Side-chain changes in a minibinder against a Fusobacterium YwqK family antitoxin

The surface this binder covers combines the exposed edge of a β-strand with neighboring helices that offer many nonpolar side chains, and several lysines lie around it. It belongs to a YwqK family antitoxin from a Fusobacterium toxin-antitoxin system. All structures and outcomes here are computed rather than measured, so real binding may differ.

Target sequence: MRKKFKMLLLIVGALTLFSACSSTQSDIRGEGNQRALAMAASKTLKKPIIYEKKWKTTGKVAMMDTFTDGKVEGEFRRYYINGNLIMRGYFKDGVVDGIWEDYYPNGKLIMSGYMRGHKKIGKWKYYDENGKLLGEVPYEQIPKEIIDINQTNLANFWKDIKDGK

Starting binder sequence: MITDDDKLLKRTIIQQFLYDEDGNVVVIISLTINDYKNKKTGEEKERIILEIDFLDESDLDEQ

Here is the predicted structure of the unmutated complex.
């Protein structure tokens, strides 16, 4: 265990030096390269590796992704700047599969249901901001105003990430 | 999944530092290993977290 972690850190250092030798000034700063590092770590250590990115402004977790055996595999999460969840789901074999949950900024569920192969399946529950269950229907029948709340929250999240917050 | 019933027993942090040409630390790569035990079931859990922190230089670059 301890030997594998030390070897992983040496491999990480070598990859960073390789990026510098290739004259790529932002290689390690790129989020894609950081995820690739976590993915490689999961294969080397033969254990799930959680990659976390934090809000620069608050230091709270903004994104969490899980890598296993060199693949995106396991839970992922996105968070509001206030530290509450925006969403969580699971990857299996590179596709979204399993329970999916979306949340209001106050920490209460907007909707939840199941995914299989990136597709929404079965009935989905949806709620108001006070936590009251409003219905349980196929995803396509969830009121548009509920879907739009979630899409606006996600758009704001990615804008805040892009803006360096 | 870590819940409020999971008590953190041990945290191990392993770090790698990257330096600029002047010898200043500019990147910290951290592996954190958290070991938990569930208060209700006794189940033991492990979480391994990778973080990469950029110091000072990124602030100058961002303006």
């Amino acid at each position: 265990m301890r030997k594998k972690f030390k070897m992983l850190l040496l491999i990480v250092g070598a990859l960073t030096l390789f990026s510098a030798c290739s004259s790529t000034q932002s290689d390690i700063r790129g989020e894609g390269n950081q995820r690739a590092l976590a993915m490689a770590a999961s294969k080397t250590l033969k254990k799930p590796i959680i990659y976390e990115k934090k809000w620069k402004t608050t230091g709270k977790v903004a994104m969490m992704d899980t890598f296993t055996d060199g693949k995106v595999e396991g839970e992922f999460r996105r968070y509001y700047i206030n530290g509450n969840l925006i969403m969580r789901g699971y990857f299996k074999d590179g596709v979204v599969d399993g329970i999916w949950e979306d949340y209001y900024p106050n920490g209460k569920l907007i909707m939840s249901g199941y995914m299989r192969g990136h597709k929404k399946i079965g009935k989905w529950k949806y709620y108001d901001e006070n936590g009251k269950l409003l219905g349980e229907v196929p995803y396509e029948q969830i009121p548009k105003e509920i879907i739009d709340i979630n899409q606006t929250n996600l758009a704001n999240f990615w804008k805040d990430i892009k803006d360096g917050k | 999944m870590i819940t409020d019933d999971d008590k953190l027993l041990k945290r191990t942090i392993i770090q790698q530092f990257l330096y600029d040409e002047d010898g200043n630390v500019v990147v910290i790569i951290s592996l954190t290993i958290n070991d938990y035990k569930n208060k209700k079931t006794g189940e033991e859990k492990e979480r391994i977290i990778l973080e990469i922190d950029f110091l000072d230089e990124s602030d100058l670059d961002e303006q």

The binder has 63 residues and meets the target with three strands. The third pairs with the target's strand, through backbone hydrogen bonds from binder Ile48 and Leu50 to target Ile50 and Glu52. Each variant makes one change to the template, meaning the best design so far, which at first is the starting binder.

The first change is Ile52Val, in the binder's third strand, where the isoleucine rests against the target's helical residues Ile28 and Gln34. It is computed to be favorable, and the variant becomes the template. Valine keeps both partners. Elsewhere, binder Ile14, Gln16 and Ile29 pick up target Ile11, Leu15 and Leu37, respectively, while binder Phe54 loses target Gln34. Trimming one carbon may let the sheet settle better against the helices.

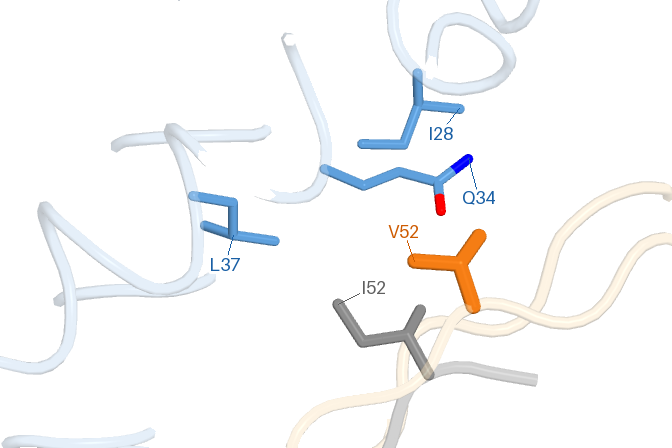
Ile52Val beside target Ile28, Gln34 and Leu37, with the old side chain in gray, the new one in orange and target residues in blue. The close-ups each come from a single predicted structure, whose polar contacts are dashed; some don't hold up in repeat predictions, and the text doesn't count them.

Val52His replaces that same valine, which touches target Ile28 and Gln34. The variant comes out behind in the prediction, so valine stays. Histidine reaches the same residues, and binder Phe54 regains target Gln34, so lost contacts are not the explanation. A larger, polar ring probably suits this spot less well than a compact aliphatic group.

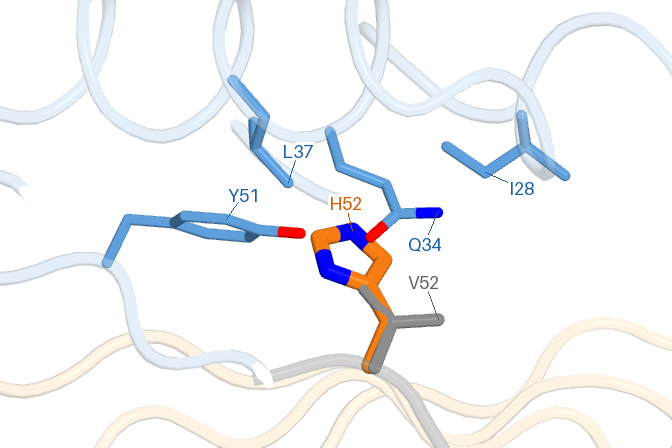
Val52His with target Ile28, Gln34, Leu37 and Tyr51.

In the binder's C-terminal loop, Leu60Gln changes a leucine that lies against target Gly164. The prediction is essentially unchanged, and the template is kept. Glutamine finds no lasting partner, and binder Leu50 loses target Ala38 as Phe54 gains target Gln34. The loop's contact with the glycine seems to be worth little.

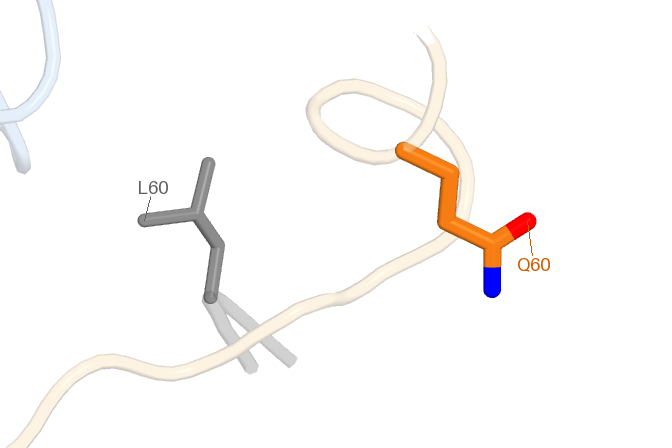
Leu60Gln, with the old binder overlaid on the new pose and no target residue near enough to draw.

Asp35Phe, in the second strand, replaces an aspartate that forms a salt bridge with target Lys4. This variant is computed to be about level with the template and is set aside. The ring leans on target Met7, and binder Ile14 trades target Leu8 for Leu15. The new nonpolar contact may roughly repay the lost charge pair.

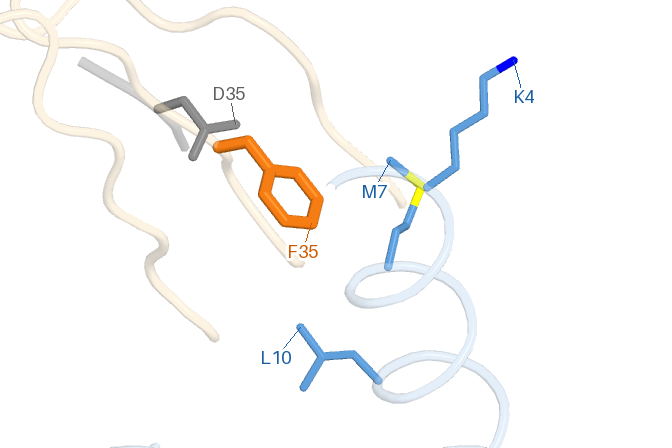
Asp35Phe with target Lys4, Met7 and Leu10.

Gln63Glu alters the binder's last residue, which has no persistent contact with the target. It makes no appreciable difference to the prediction and is not kept. Glutamate is just as unattached, which probably explains the result, although binder Val52 slips away from target Ile28.

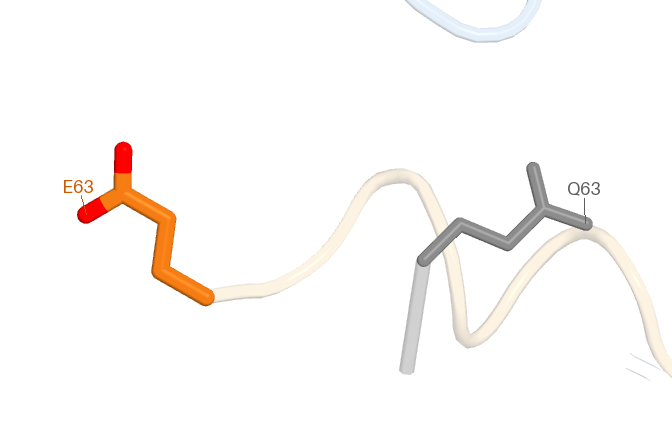
Gln63Glu, with the old binder superimposed on the new pose and no target residue close enough to show.

Ile33Lys puts a charge in the second strand, where the isoleucine touches target Met7. The computed effect is neutral, so isoleucine remains. Lysine makes no stable contact, binder Val26 leaves target Gln25, and the bridge from binder Asp35 to target Lys4 disappears. As with Asp35Phe, that bridge appears dispensable.

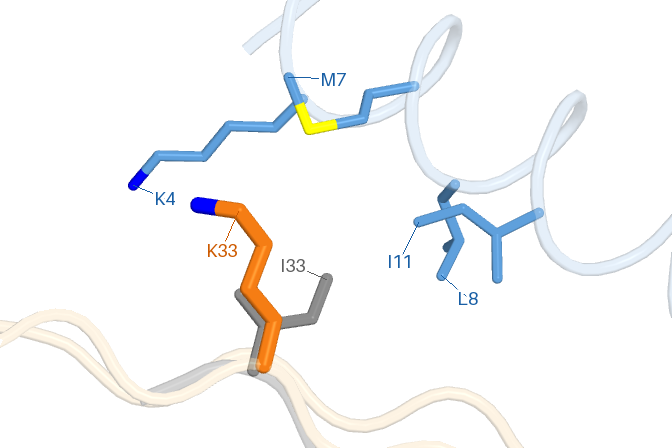
Ile33Lys with target Lys4, Met7, Leu8 and Ile11.

Glu51Thr changes a third-strand glutamate that forms a salt bridge with target Lys54 but also sits close to the like charge of target Glu52. The change is predicted to stabilize the complex and joins Val52 in the template. Threonine lies against target Glu52, while the bridge is gone and binder Val52 loses target Ile28. Relief of repulsion plausibly outweighs those losses, and threonine's β-branched shape generally suits a strand.

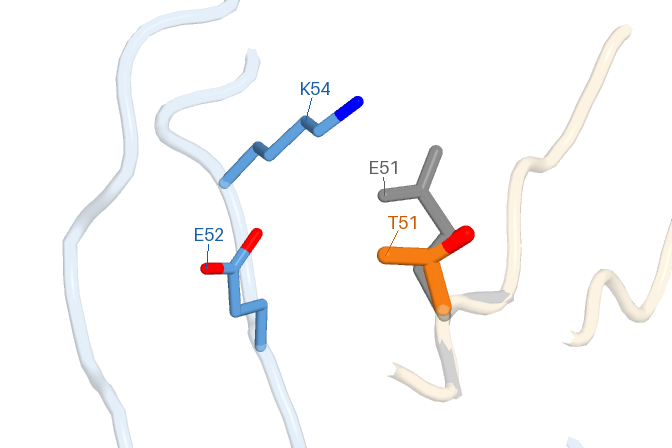
Glu51Thr with target Glu52 and Lys54.

Leu60Glu returns to the loop leucine, which has no steady partner in the current template. The variant comes out neither ahead nor behind in the prediction and is dropped. Glutamate also fails to engage the target, again suggesting that this position contributes little.

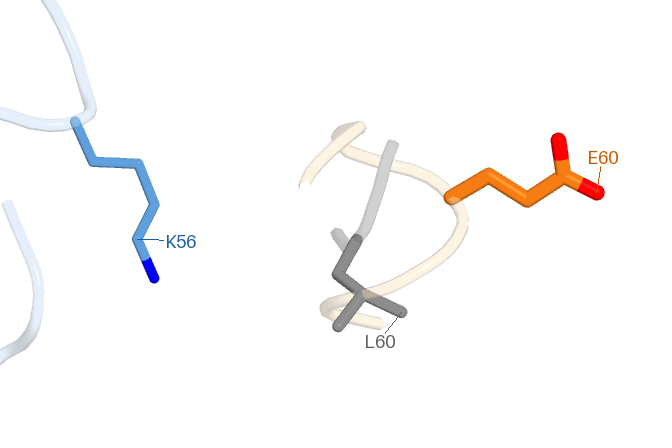
Leu60Glu with target Lys56.

Ile49Arg falls in the middle of the paired strand, where the binder's isoleucine lies across from target Ile50 and Glu52 and touches both. It is predicted to destabilize the complex severely, and the template keeps isoleucine. Arginine forms a salt bridge with target Glu52 but gives up target Ile50. Binder Leu18 and Leu50 also lose target Ile28 and Tyr51, respectively. The likely lesson is that a charge pair cannot replace nonpolar packing between these strands.

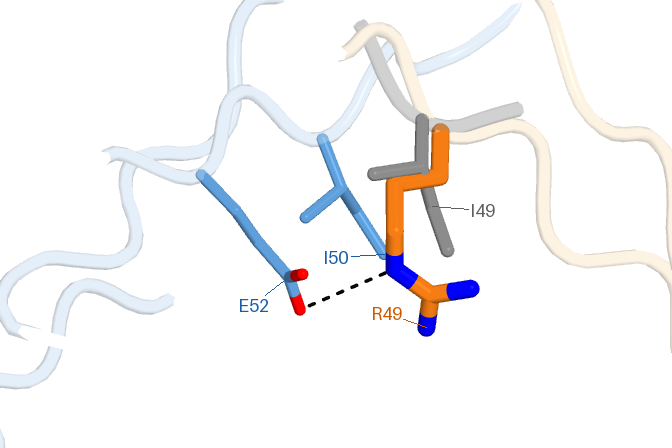
Ile49Arg with target Ile50 and Glu52.

Next door, Leu50Phe enlarges a side chain that touches target Leu37 and Tyr51. The prediction stays about where it was, so leucine is retained. Phenylalanine preserves those contacts and the backbone hydrogen bonds, and adds target Gln34 and Ala38. However, binder Ile29 shifts from target Leu37 to Ile28, which binder Leu18 no longer reaches. The ring may simply redistribute the packing without improving it.

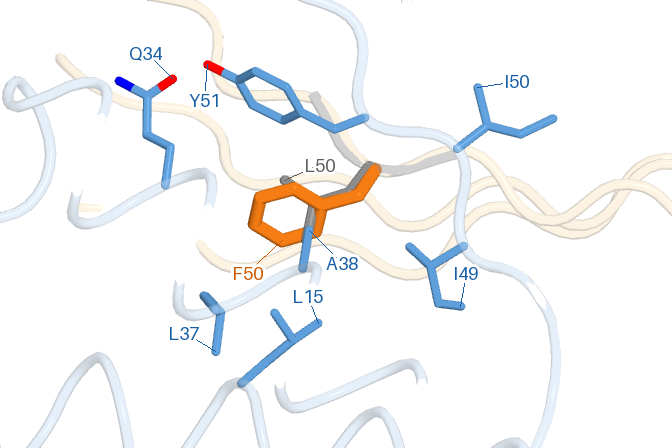
Leu50Phe among target residues including Gln34, Leu37, Ala38 and Tyr51.

Glu44Lys reverses a charge early in the third strand, at a residue with no regular target contact. It is computed to be neutral and is not carried forward. Lysine finds no partner either, so the charge here probably matters little. Binder Leu18 parts from target Gln25 and Ile28 at no evident cost.

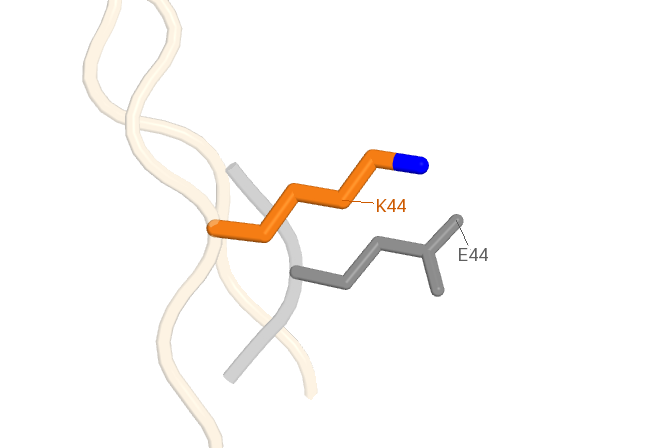
Glu44Lys, with no target residue near enough to draw.

At the other end of that strand, Phe54Ile replaces a ring that rests on target Arg29. This variant comes out ahead in the prediction and becomes the template, carrying Thr51 and Val52 with it. Isoleucine keeps the contact with Arg29, and binder Val27 moves from target Ile28 to that same arginine. Binder Leu18 loses target Ile28, and binder Ile29 loses target Leu37. The contacts alone do not explain the gain, though a smaller, β-branched residue may fit better between strand and helix.

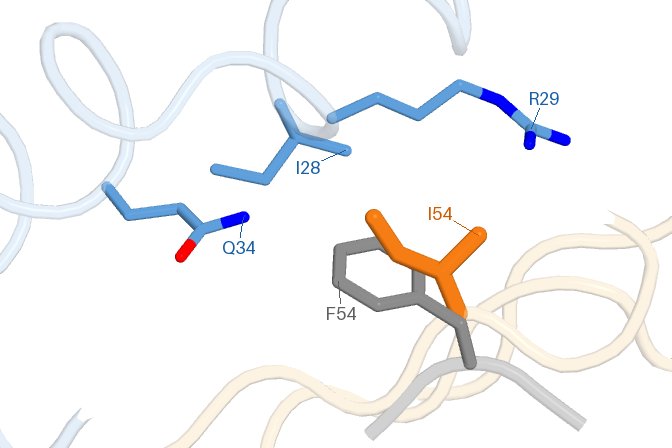
Phe54Ile with target Ile28, Arg29 and Gln34.

Glu46Tyr changes a third-strand glutamate that forms salt bridges with target Lys4 and Lys47. The change is computed to be strongly unfavorable, and glutamate stays. Tyrosine lies against Lys47 and hydrogen-bonds to it, but no longer engages Lys4. A neutral ring apparently cannot stand in for a negative charge between these lysines.

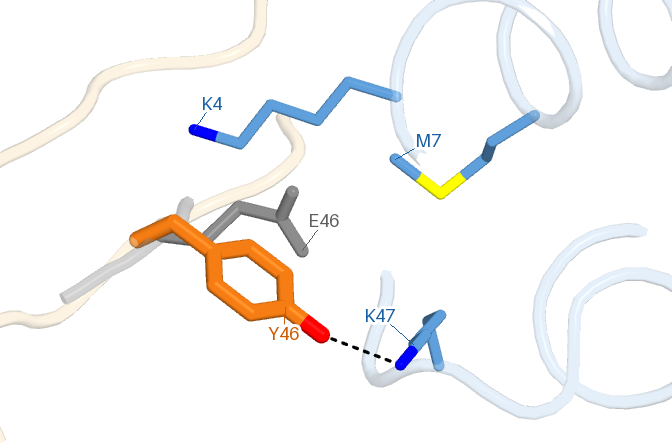
Glu46Tyr with target Lys4, Met7 and Lys47.

In the first strand, Leu18His replaces a leucine that now touches target Gln25. The predicted result is a tie, leaving the template as it is. Histidine keeps the same contact and no others change, which suggests that the site does not require a nonpolar residue.

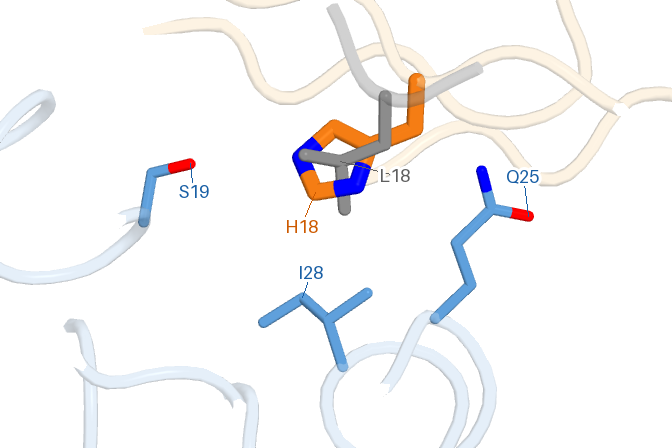
Leu18His with target Ser19, Gln25 and Ile28.

Leu18Thr shortens the same side chain beside target Gln25. Little moves in the computed outcome, and leucine is kept. Threonine has no consistent target contact, while binder Ile29 regains target Leu37. The contact with Gln25 may be minor, or its loss may be offset.

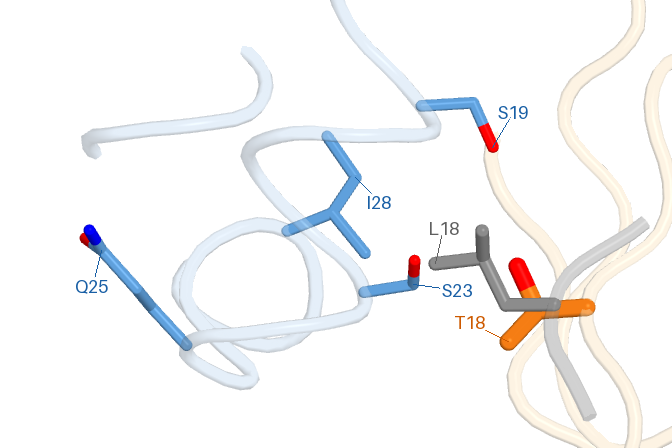
Leu18Thr with target Ser19, Ser23, Gln25 and Ile28.

Leu18Phe swaps the leucine against target Gln25 for an aromatic ring. This variant draws level with the template in the prediction and is not adopted. Phenylalanine reaches target Ser19, Thr24 and Gln25, and binder Ile29 again meets target Leu37. Covering these polar residues probably earns little, consistent with the position's tolerance of histidine and threonine.

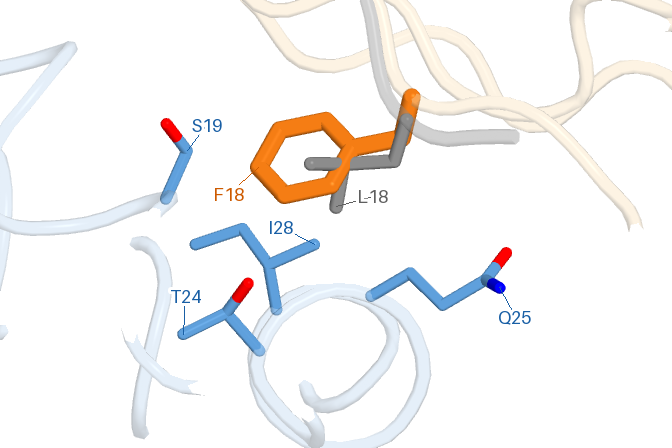
Leu18Phe with target Ser19, Thr24, Gln25 and Ile28.

The best design overall combines Glu51Thr, Ile52Val and Phe54Ile. It comes out far ahead of the starting binder in the prediction, and its interface is modelled with confidence.

Final binder sequence: MITDDDKLLKRTIIQQFLYDEDGNVVVIISLTINDYKNKKTGEEKERIILTVDILDESDLDEQ

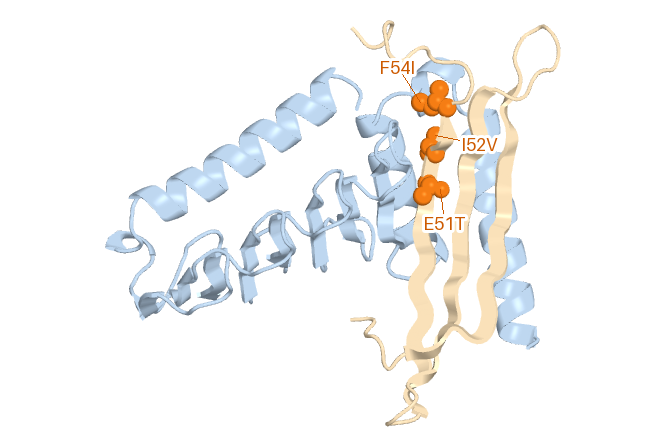
The whole final complex, with the target in pale blue, the binder in pale orange and the changed side chains Thr51, Val52 and Ile54 as orange spheres.

Against this target, the predictions favor an interface carried by the binder's third strand. Binder Ile48 and Leu50 supply the backbone pairing along with nonpolar packing, and phenylalanine is tolerated at position 50. Position 49 does better with nonpolar isoleucine against target Ile50, and position 46 with an acidic side chain between target Lys4 and Lys47. Further along, β-branched residues are preferred: neutral threonine at 51 beside target Glu52, small valine at 52 against target Gln34, and isoleucine at 54 against target Arg29.

The same predictions argue against arginine at binder position 49, tyrosine at 46, histidine at 52 and a negative charge at 51. The changes tried at binder positions 18, 33, 35, 44, 60 and 63 make little computed difference, even when they add contacts, so fit and charge along the paired strand appear to matter more than touching additional surface.